The target was aspartyl-tRNA amidotransferase subunit B from Actinomycetota, possibly just one domain of it.

Target sequence: MSIAERIQQDIKRAMKERDRARLGALRMINAALENARIEAGKPLSEEEEMAVLRRQLKQREESARAFREGGRPERAEAEEAEAEVVRGYLPEPLSGEEMDRLVEQAIRETGATGMKDMGAVMGRAMQLAGGRAEGRELAARVRRRLQ

Starting binder: MSLQDEFSEKIKEIMALSDEDVRVEKIAKLMRSVPKEDRKKFAETLVSYFYQRLDETGEPDESFMRKLLKQMRKLGIGEQLVSKLRPLFLAIIN

All structures and outcomes here are computed predictions, with no measured affinities behind them.

## Step 1: V47E and R73I

With V47E in helix 3 and R73I in helix 4, the binder underperformed the starting design badly in silico. Binder V47 had rested on target G119, while R73 only grazed target A40. The variant had no reliable docking position. A glycine exposes its backbone to a snug nonpolar neighbour, so burying a charge there was a plausible cause, although the swaps were not separated. Both were dropped.

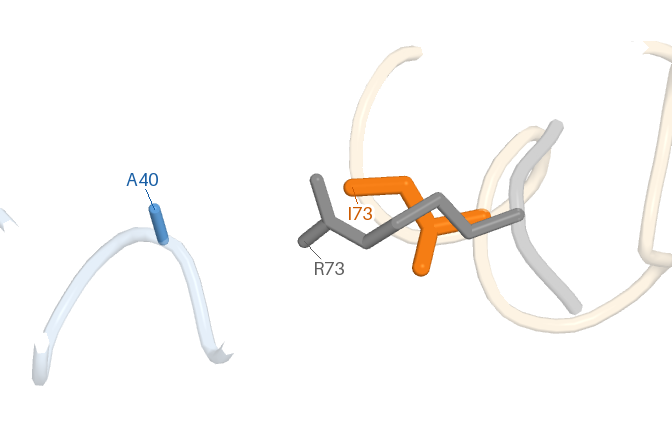
R73I near target A40, with the variant laid onto the earlier pose, the old side chain gray, the new one orange and target residues blue. Only one of the repeated predictions is pictured each time, with dashes for its possible hydrogen bonds; the text follows the consensus of the predictions, so the two can differ.

## Step 2: E44F and A91G

E44F in helix 3 and A91G in helix 5 were together predicted to be strongly deleterious. Binder F44 lay against target G119 and A120, just as the glutamate had. Removing the methyl group at 91 turned packing on target G135 into a faint brush with G135 and R136, and binder L88 lost target M126. Glycine may also have loosened the helix, but neither swap could be blamed alone.

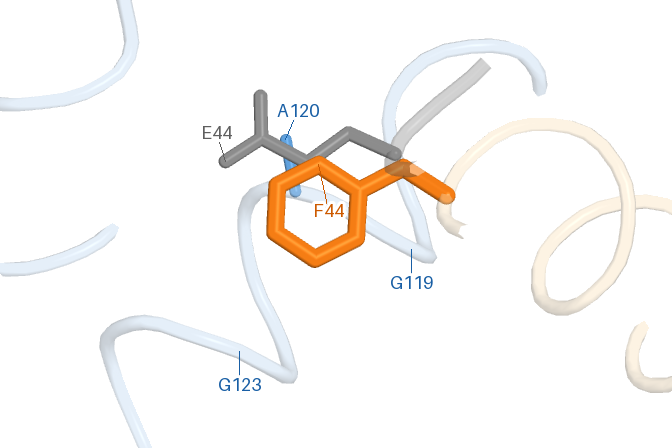
E44F beside target G119, A120 and G123.

## Step 3: S48D and P87F

The model predicted that S48D in helix 3, paired with P87F in helix 5, would greatly destabilize the complex. Binder S48 had packed on target K116 and hydrogen-bonded to the backbone of K116, M118 and G119; P87 hardly reached target M126. No dependable pose remained. A serine hydroxyl can both donate and accept hydrogen bonds, which aspartate cannot copy, so I suspect that swap more.

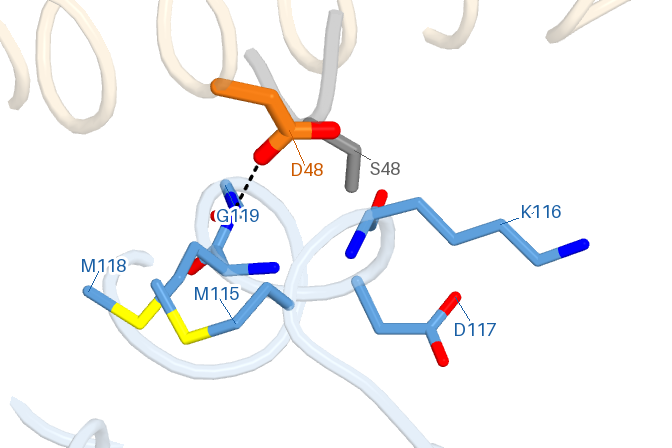
S48D beside target M115 through G119.

## Step 4: Y51I

On its own, Y51I underperformed by a wide margin in silico. The binder's tyrosine, in helix 3, had covered target M118, M122 and A139, and with isoleucine the model could not place the binder confidently. Hydrophobicity was evidently not enough: a short, branched side chain probably could not span this patch as the ring did. The starting design stayed in place.

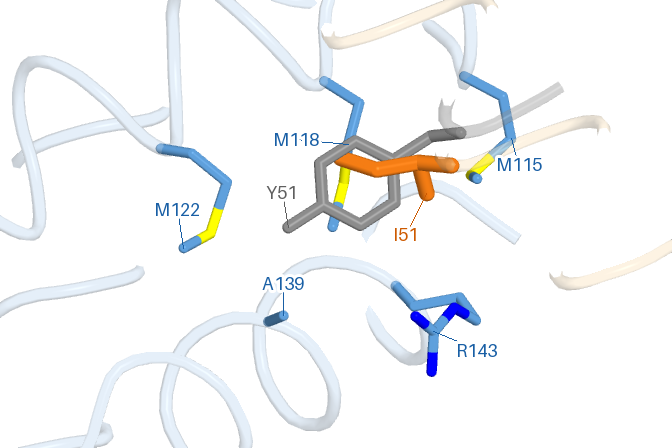
Y51I with target M115, M118, M122, A139 and R143.

## Step 5: K84Y and L90D

K84Y and L90D, both in helix 5, outperformed the starting design in silico. Neither binder position had held a steady contact before. Y84 now packed on target G123, whose lack of a side chain leaves room for a flat ring, while D90 still had no regular partner. The ring was the visible gain, though the credit belonged to the pair. This became the best design so far.

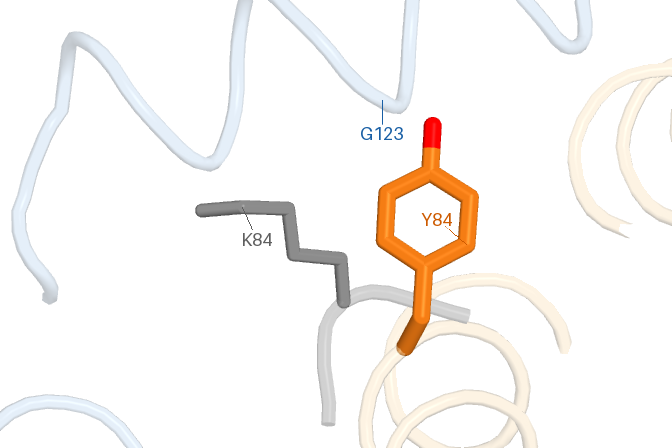
K84Y next to target G123.

## Step 6: P87I and L88H

Combining P87I and L88H in helix 5 was predicted to be highly deleterious, and both were discarded. Binder I87 reached target E47 and M126. H88 kept the leucine's contacts with target M122 and M126 but lost G123. Binder Y84 also left G123, hydrogen-bonding to the target's G119 backbone instead, and binder Q52 and N94 gained contacts. Those gains did not explain such a drop; a polar histidine against methionines may have been costly.

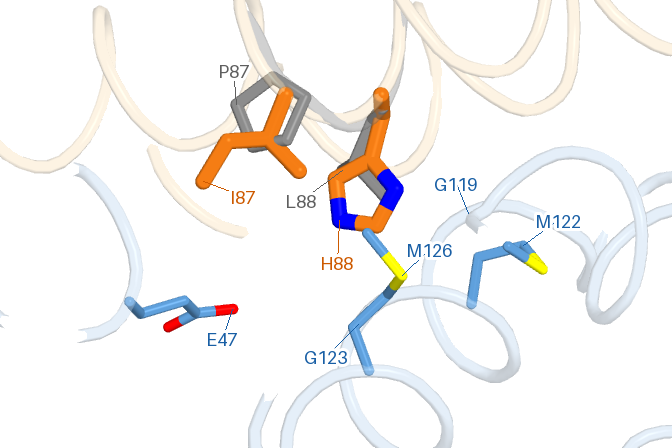
L88H and P87I with target E47, G119, M122, G123 and M126.

## Step 7: Q4F and S48L

Q4F in helix 1 and S48L in helix 3 were predicted to destabilize the complex severely. Binder Q4 had hydrogen-bonded to target D117 and the K116 backbone, right beside the backbone groups held by binder S48. Neither new side chain could form such bonds, and the variant found no convincing pose. Together, the swaps probably removed a polar anchor.

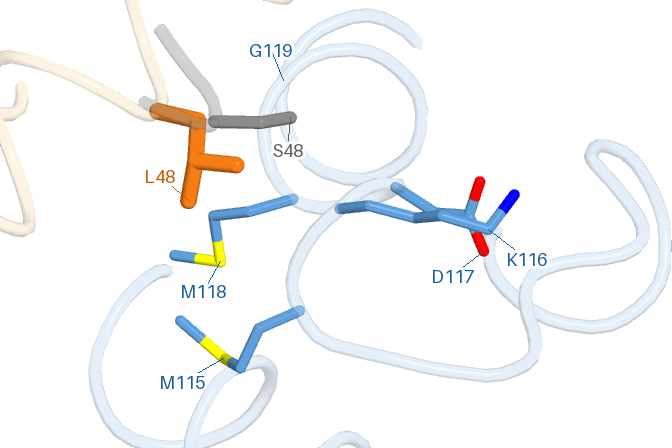
S48L against target M115 through G119.

## Step 8: R73Q and P87E

The pair R73Q and P87E came out neutral in the prediction and was not kept. In the best design so far, binder R73 hydrogen-bonded to the backbone of target E39; glutamine used that of A40 instead. Binder E87 sat near target E47, an unfavourable meeting of like charges. Meanwhile binder A91 gained target M126 and L88 lost G123. These changes may have been minor or may have cancelled.

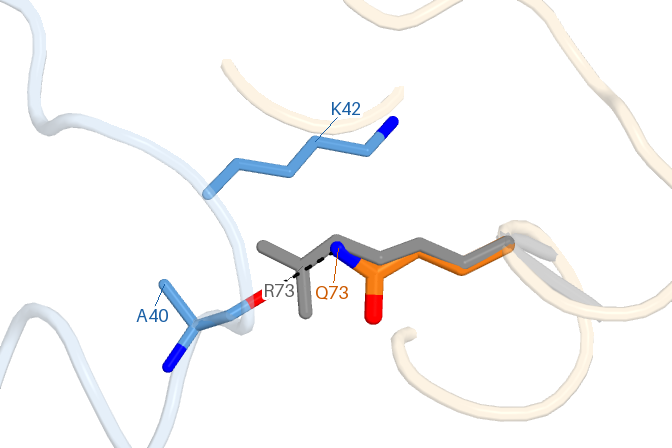
R73Q near target A40 and K42, with the old binder laid onto the new pose.

## Step 9: P87L

P87L alone was predicted to be beneficial and was carried forward. Where the proline had scarcely met target M126, leucine packed against target E47 and E48, presumably along their nonpolar stems. Its neighbours adjusted too: binder D90 formed a salt bridge with target R55, N94 packed on R55, and A91 reached M126, although L88 lost G123.

Proline lacks the backbone NH that a helix needs, so replacing it may have helped seat helix 5. That was unlikely to be the whole story, since the glutamate variant had brought no net gain. The leucine side chain probably mattered as well.

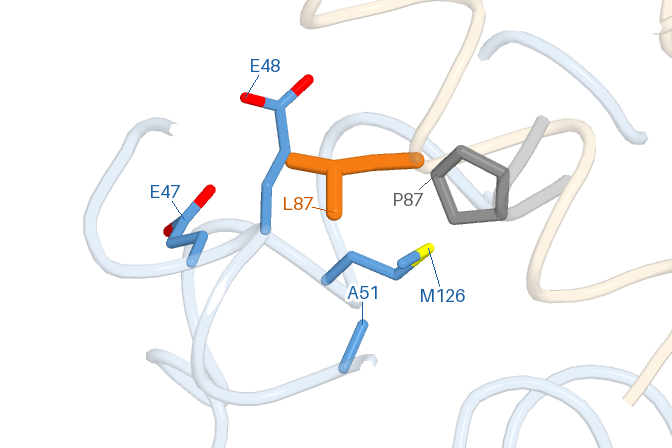
P87L with target E47, E48, A51 and M126.

## Step 10: S48Y and L88M

A variant carrying S48Y and L88M underperformed the best design so far in silico. Binder Y48 packed on target M115 and K116 but made none of the serine's backbone hydrogen bonds. M88 added target M126 to the existing M122 contact. Despite some gains elsewhere, binder Q4 lost target D117, Y51 lost M122 and A91 lost M126. A large residue could therefore be accommodated at 48, but packing seemed a poor substitute for the hydrogen bonds, with the caveat that serine was never swapped alone.

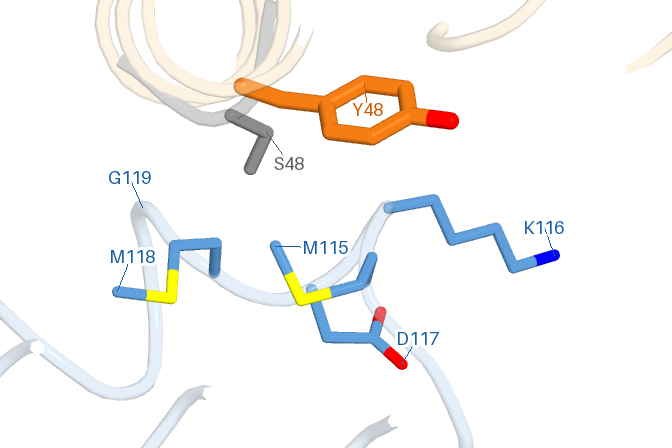
S48Y alongside target M115 through G119.

## Step 11: E44D and L54Y

E44D and L54Y, both in helix 3, made no appreciable difference in silico and were left behind. Binder D44 preserved the packing on target G119 and A120, suggesting that the shorter acid sufficed. L54 had only skimmed target R143, whereas Y54 hydrogen-bonded to target R136. Binder L88 also regained target G123. An exposed hydrogen bond competes with water, which may be why the new one added little.

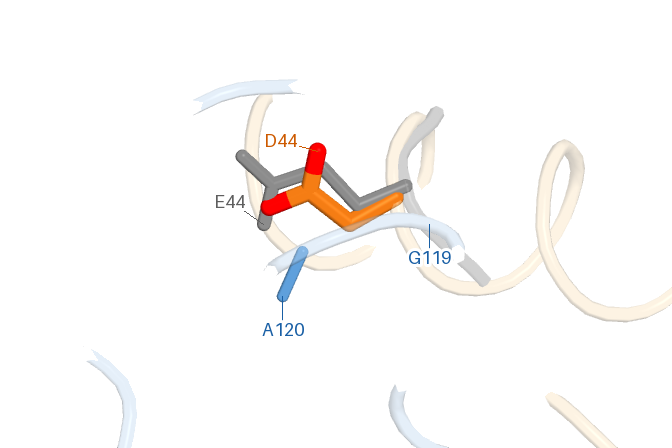
E44D beside target G119 and A120.

## Step 12: Q52M

Q52M in helix 3 was predicted to be neutral. The binder's glutamine had been in marginal contact with target M115 and K116, and methionine packed properly on both. The match was chemically reasonable, but this spot apparently contributed little, and Q52 stayed.

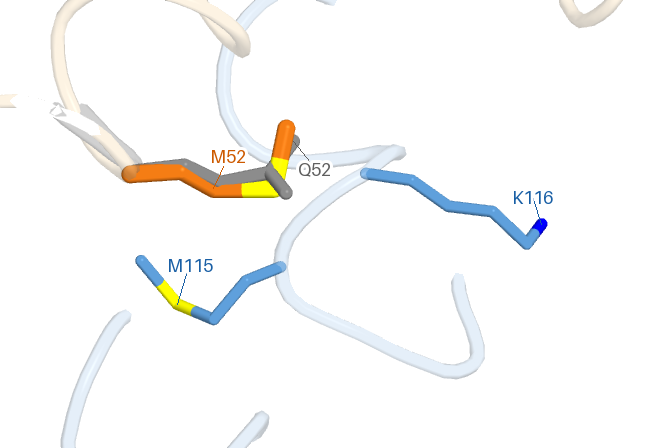
Q52M next to target M115 and K116.

## Step 13: E79W

Swapping in E79W on helix 5 left the predicted stability of the complex about the same. Binder E79 had packed on K42 in a target loop, and tryptophan covered both K42 and G41. The extra surface bought nothing, perhaps because the loop offered no pocket for the ring. It was not retained.

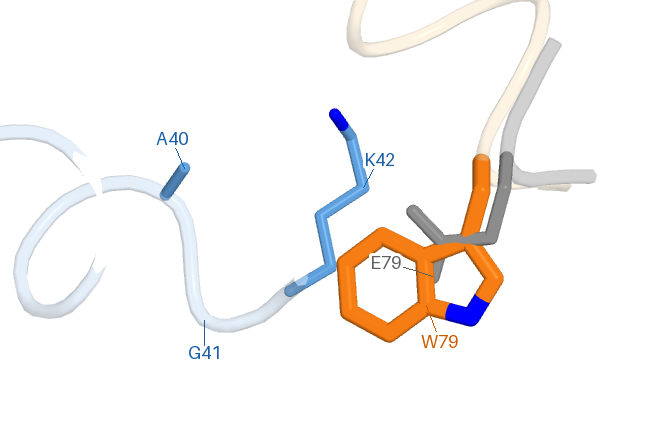
E79W with target A40, G41 and K42.

## Step 14: E79A

E79A likewise performed on a par with the best design so far in silico. Even alanine at this binder position still packed on target K42. Taken with the tryptophan result, this suggested that neither size nor negative charge mattered much there. The glutamate was left in place.

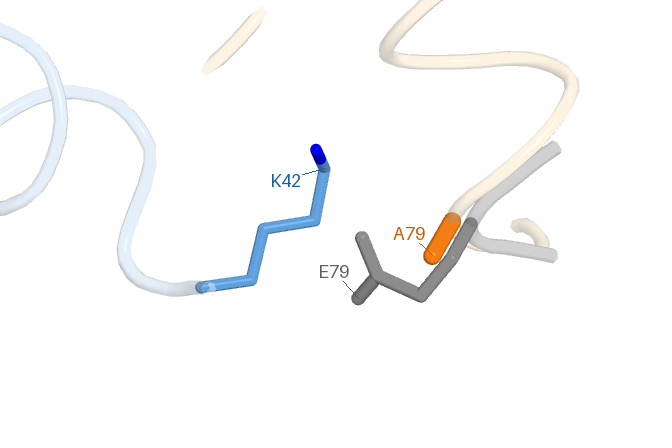
E79A beside target K42.

## Step 15: L88E

The single swap L88E was predicted to destabilize the complex. Binder E88 still packed on target M122 and added a hydrogen bond to the G123 backbone. Binder Y84 and N94 also gained hydrogen bonds, with target G119 and R136 respectively. The likely cost was stripping water from a carboxylate beside a methionine, which those bonds did not repay. That would fit the earlier histidine result, and leucine stayed.

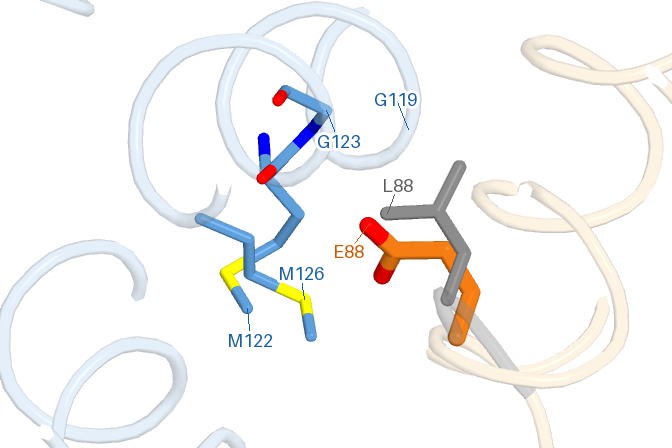
L88E with target G119, M122, G123 and M126.

## Step 16: E79D and R86Y

Together, E79D and R86Y in helix 5 outperformed the best design so far in silico, and both were adopted. Binder D79 kept the contact with target K42. R86 had packed on target A40 and formed a salt bridge with E48, whereas Y86 simply packed on E48. The tolerance of position 79 pointed toward the tyrosine, but no variant isolated it, and these contacts did not explain why giving up a salt bridge would help.

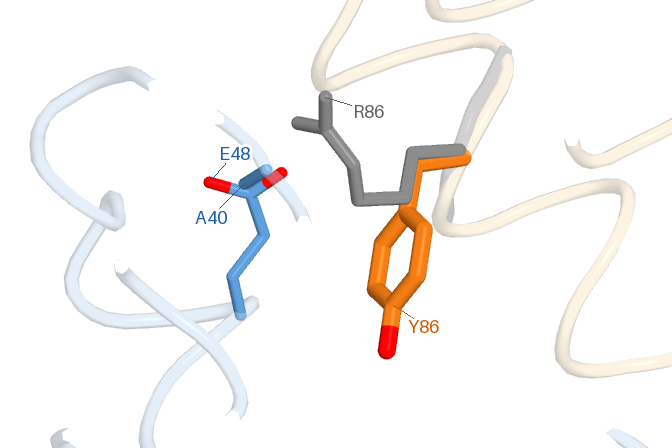
R86Y near target A40 and E48.

## Step 17: V47E and Y86F

V47E with Y86F was predicted to be severely deleterious, so neither was kept. Binder V47 had sat on target G119 and Y86 on target E48, but the variant could not be docked with any confidence. Y86F removed only a hydroxyl, while V47E had now accompanied a lost pose with two different partners. A charge forced against G119 was the simplest explanation.

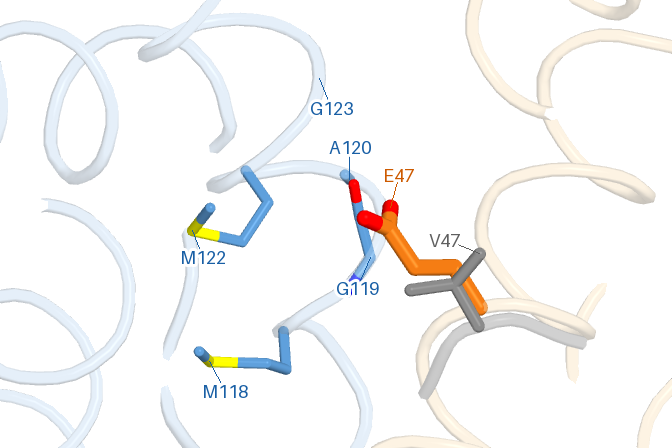
V47E near target M118, G119, A120, M122 and G123, with the variant laid onto the earlier pose.

## Step 18: V24A and Y84M

The prediction for V24A in helix 2 plus Y84M was neutral, and the pair was not adopted. Binder position 24 had no steady target contact either way. M84 gave up the tyrosine's packing on target G123, and binder R66 came close to the similarly charged target R55. With so little effect, the ring at 84 looked dispensable in this background.

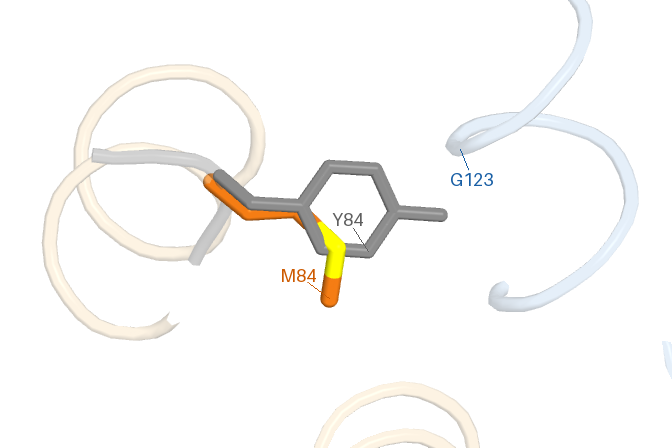
Y84M beside target G123.

## The overall best design

The design from step 16, carrying E79D, K84Y, R86Y, P87L and L90D, greatly outperformed the start in silico and had a confidently predicted interface.

Its sequence: MSLQDEFSEKIKEIMALSDEDVRVEKIAKLMRSVPKEDRKKFAETLVSYFYQRLDETGEPDESFMRKLLKQMRKLGIGDQLVSYLYLLFDAIIN

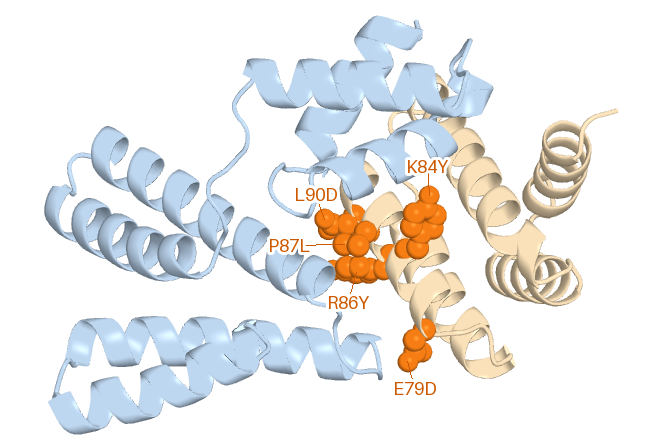
The whole final complex, with the target pale blue, the binder pale orange and side chains that differ from the start as orange spheres.

## What the target wants

The predictions favoured preserving the binder's helix 3 contacts: an aromatic Y51 across target M118, M122 and A139, a compact nonpolar V47 on target G119, and the S48 hydroxyl on the backbone of target K116, M118 and G119. Binder Q4 added hydrogen bonds nearby, and D55 paired with target R143. Of these, only Y51 was tested alone.

All the accepted swaps lay in helix 5. There the predictions favoured leucine at 87 against target E47 and E48, and leucine at 88 on target M122. The best design also set binder Y86 on target E48, D90 opposite R55, and A91 on M126 and G135, though their individual worth was not established. Binder positions 52 and 79, and probably 84, allowed more freedom.

The things to avoid, by these predictions, were a charge at binder position 88 or, most likely, 47, trading the ring at 51 for a shorter side chain, and giving up the hydrogen bonds at 48. Extra contacts alone often brought no predicted benefit, particularly when they put a polar group against the target's methionines.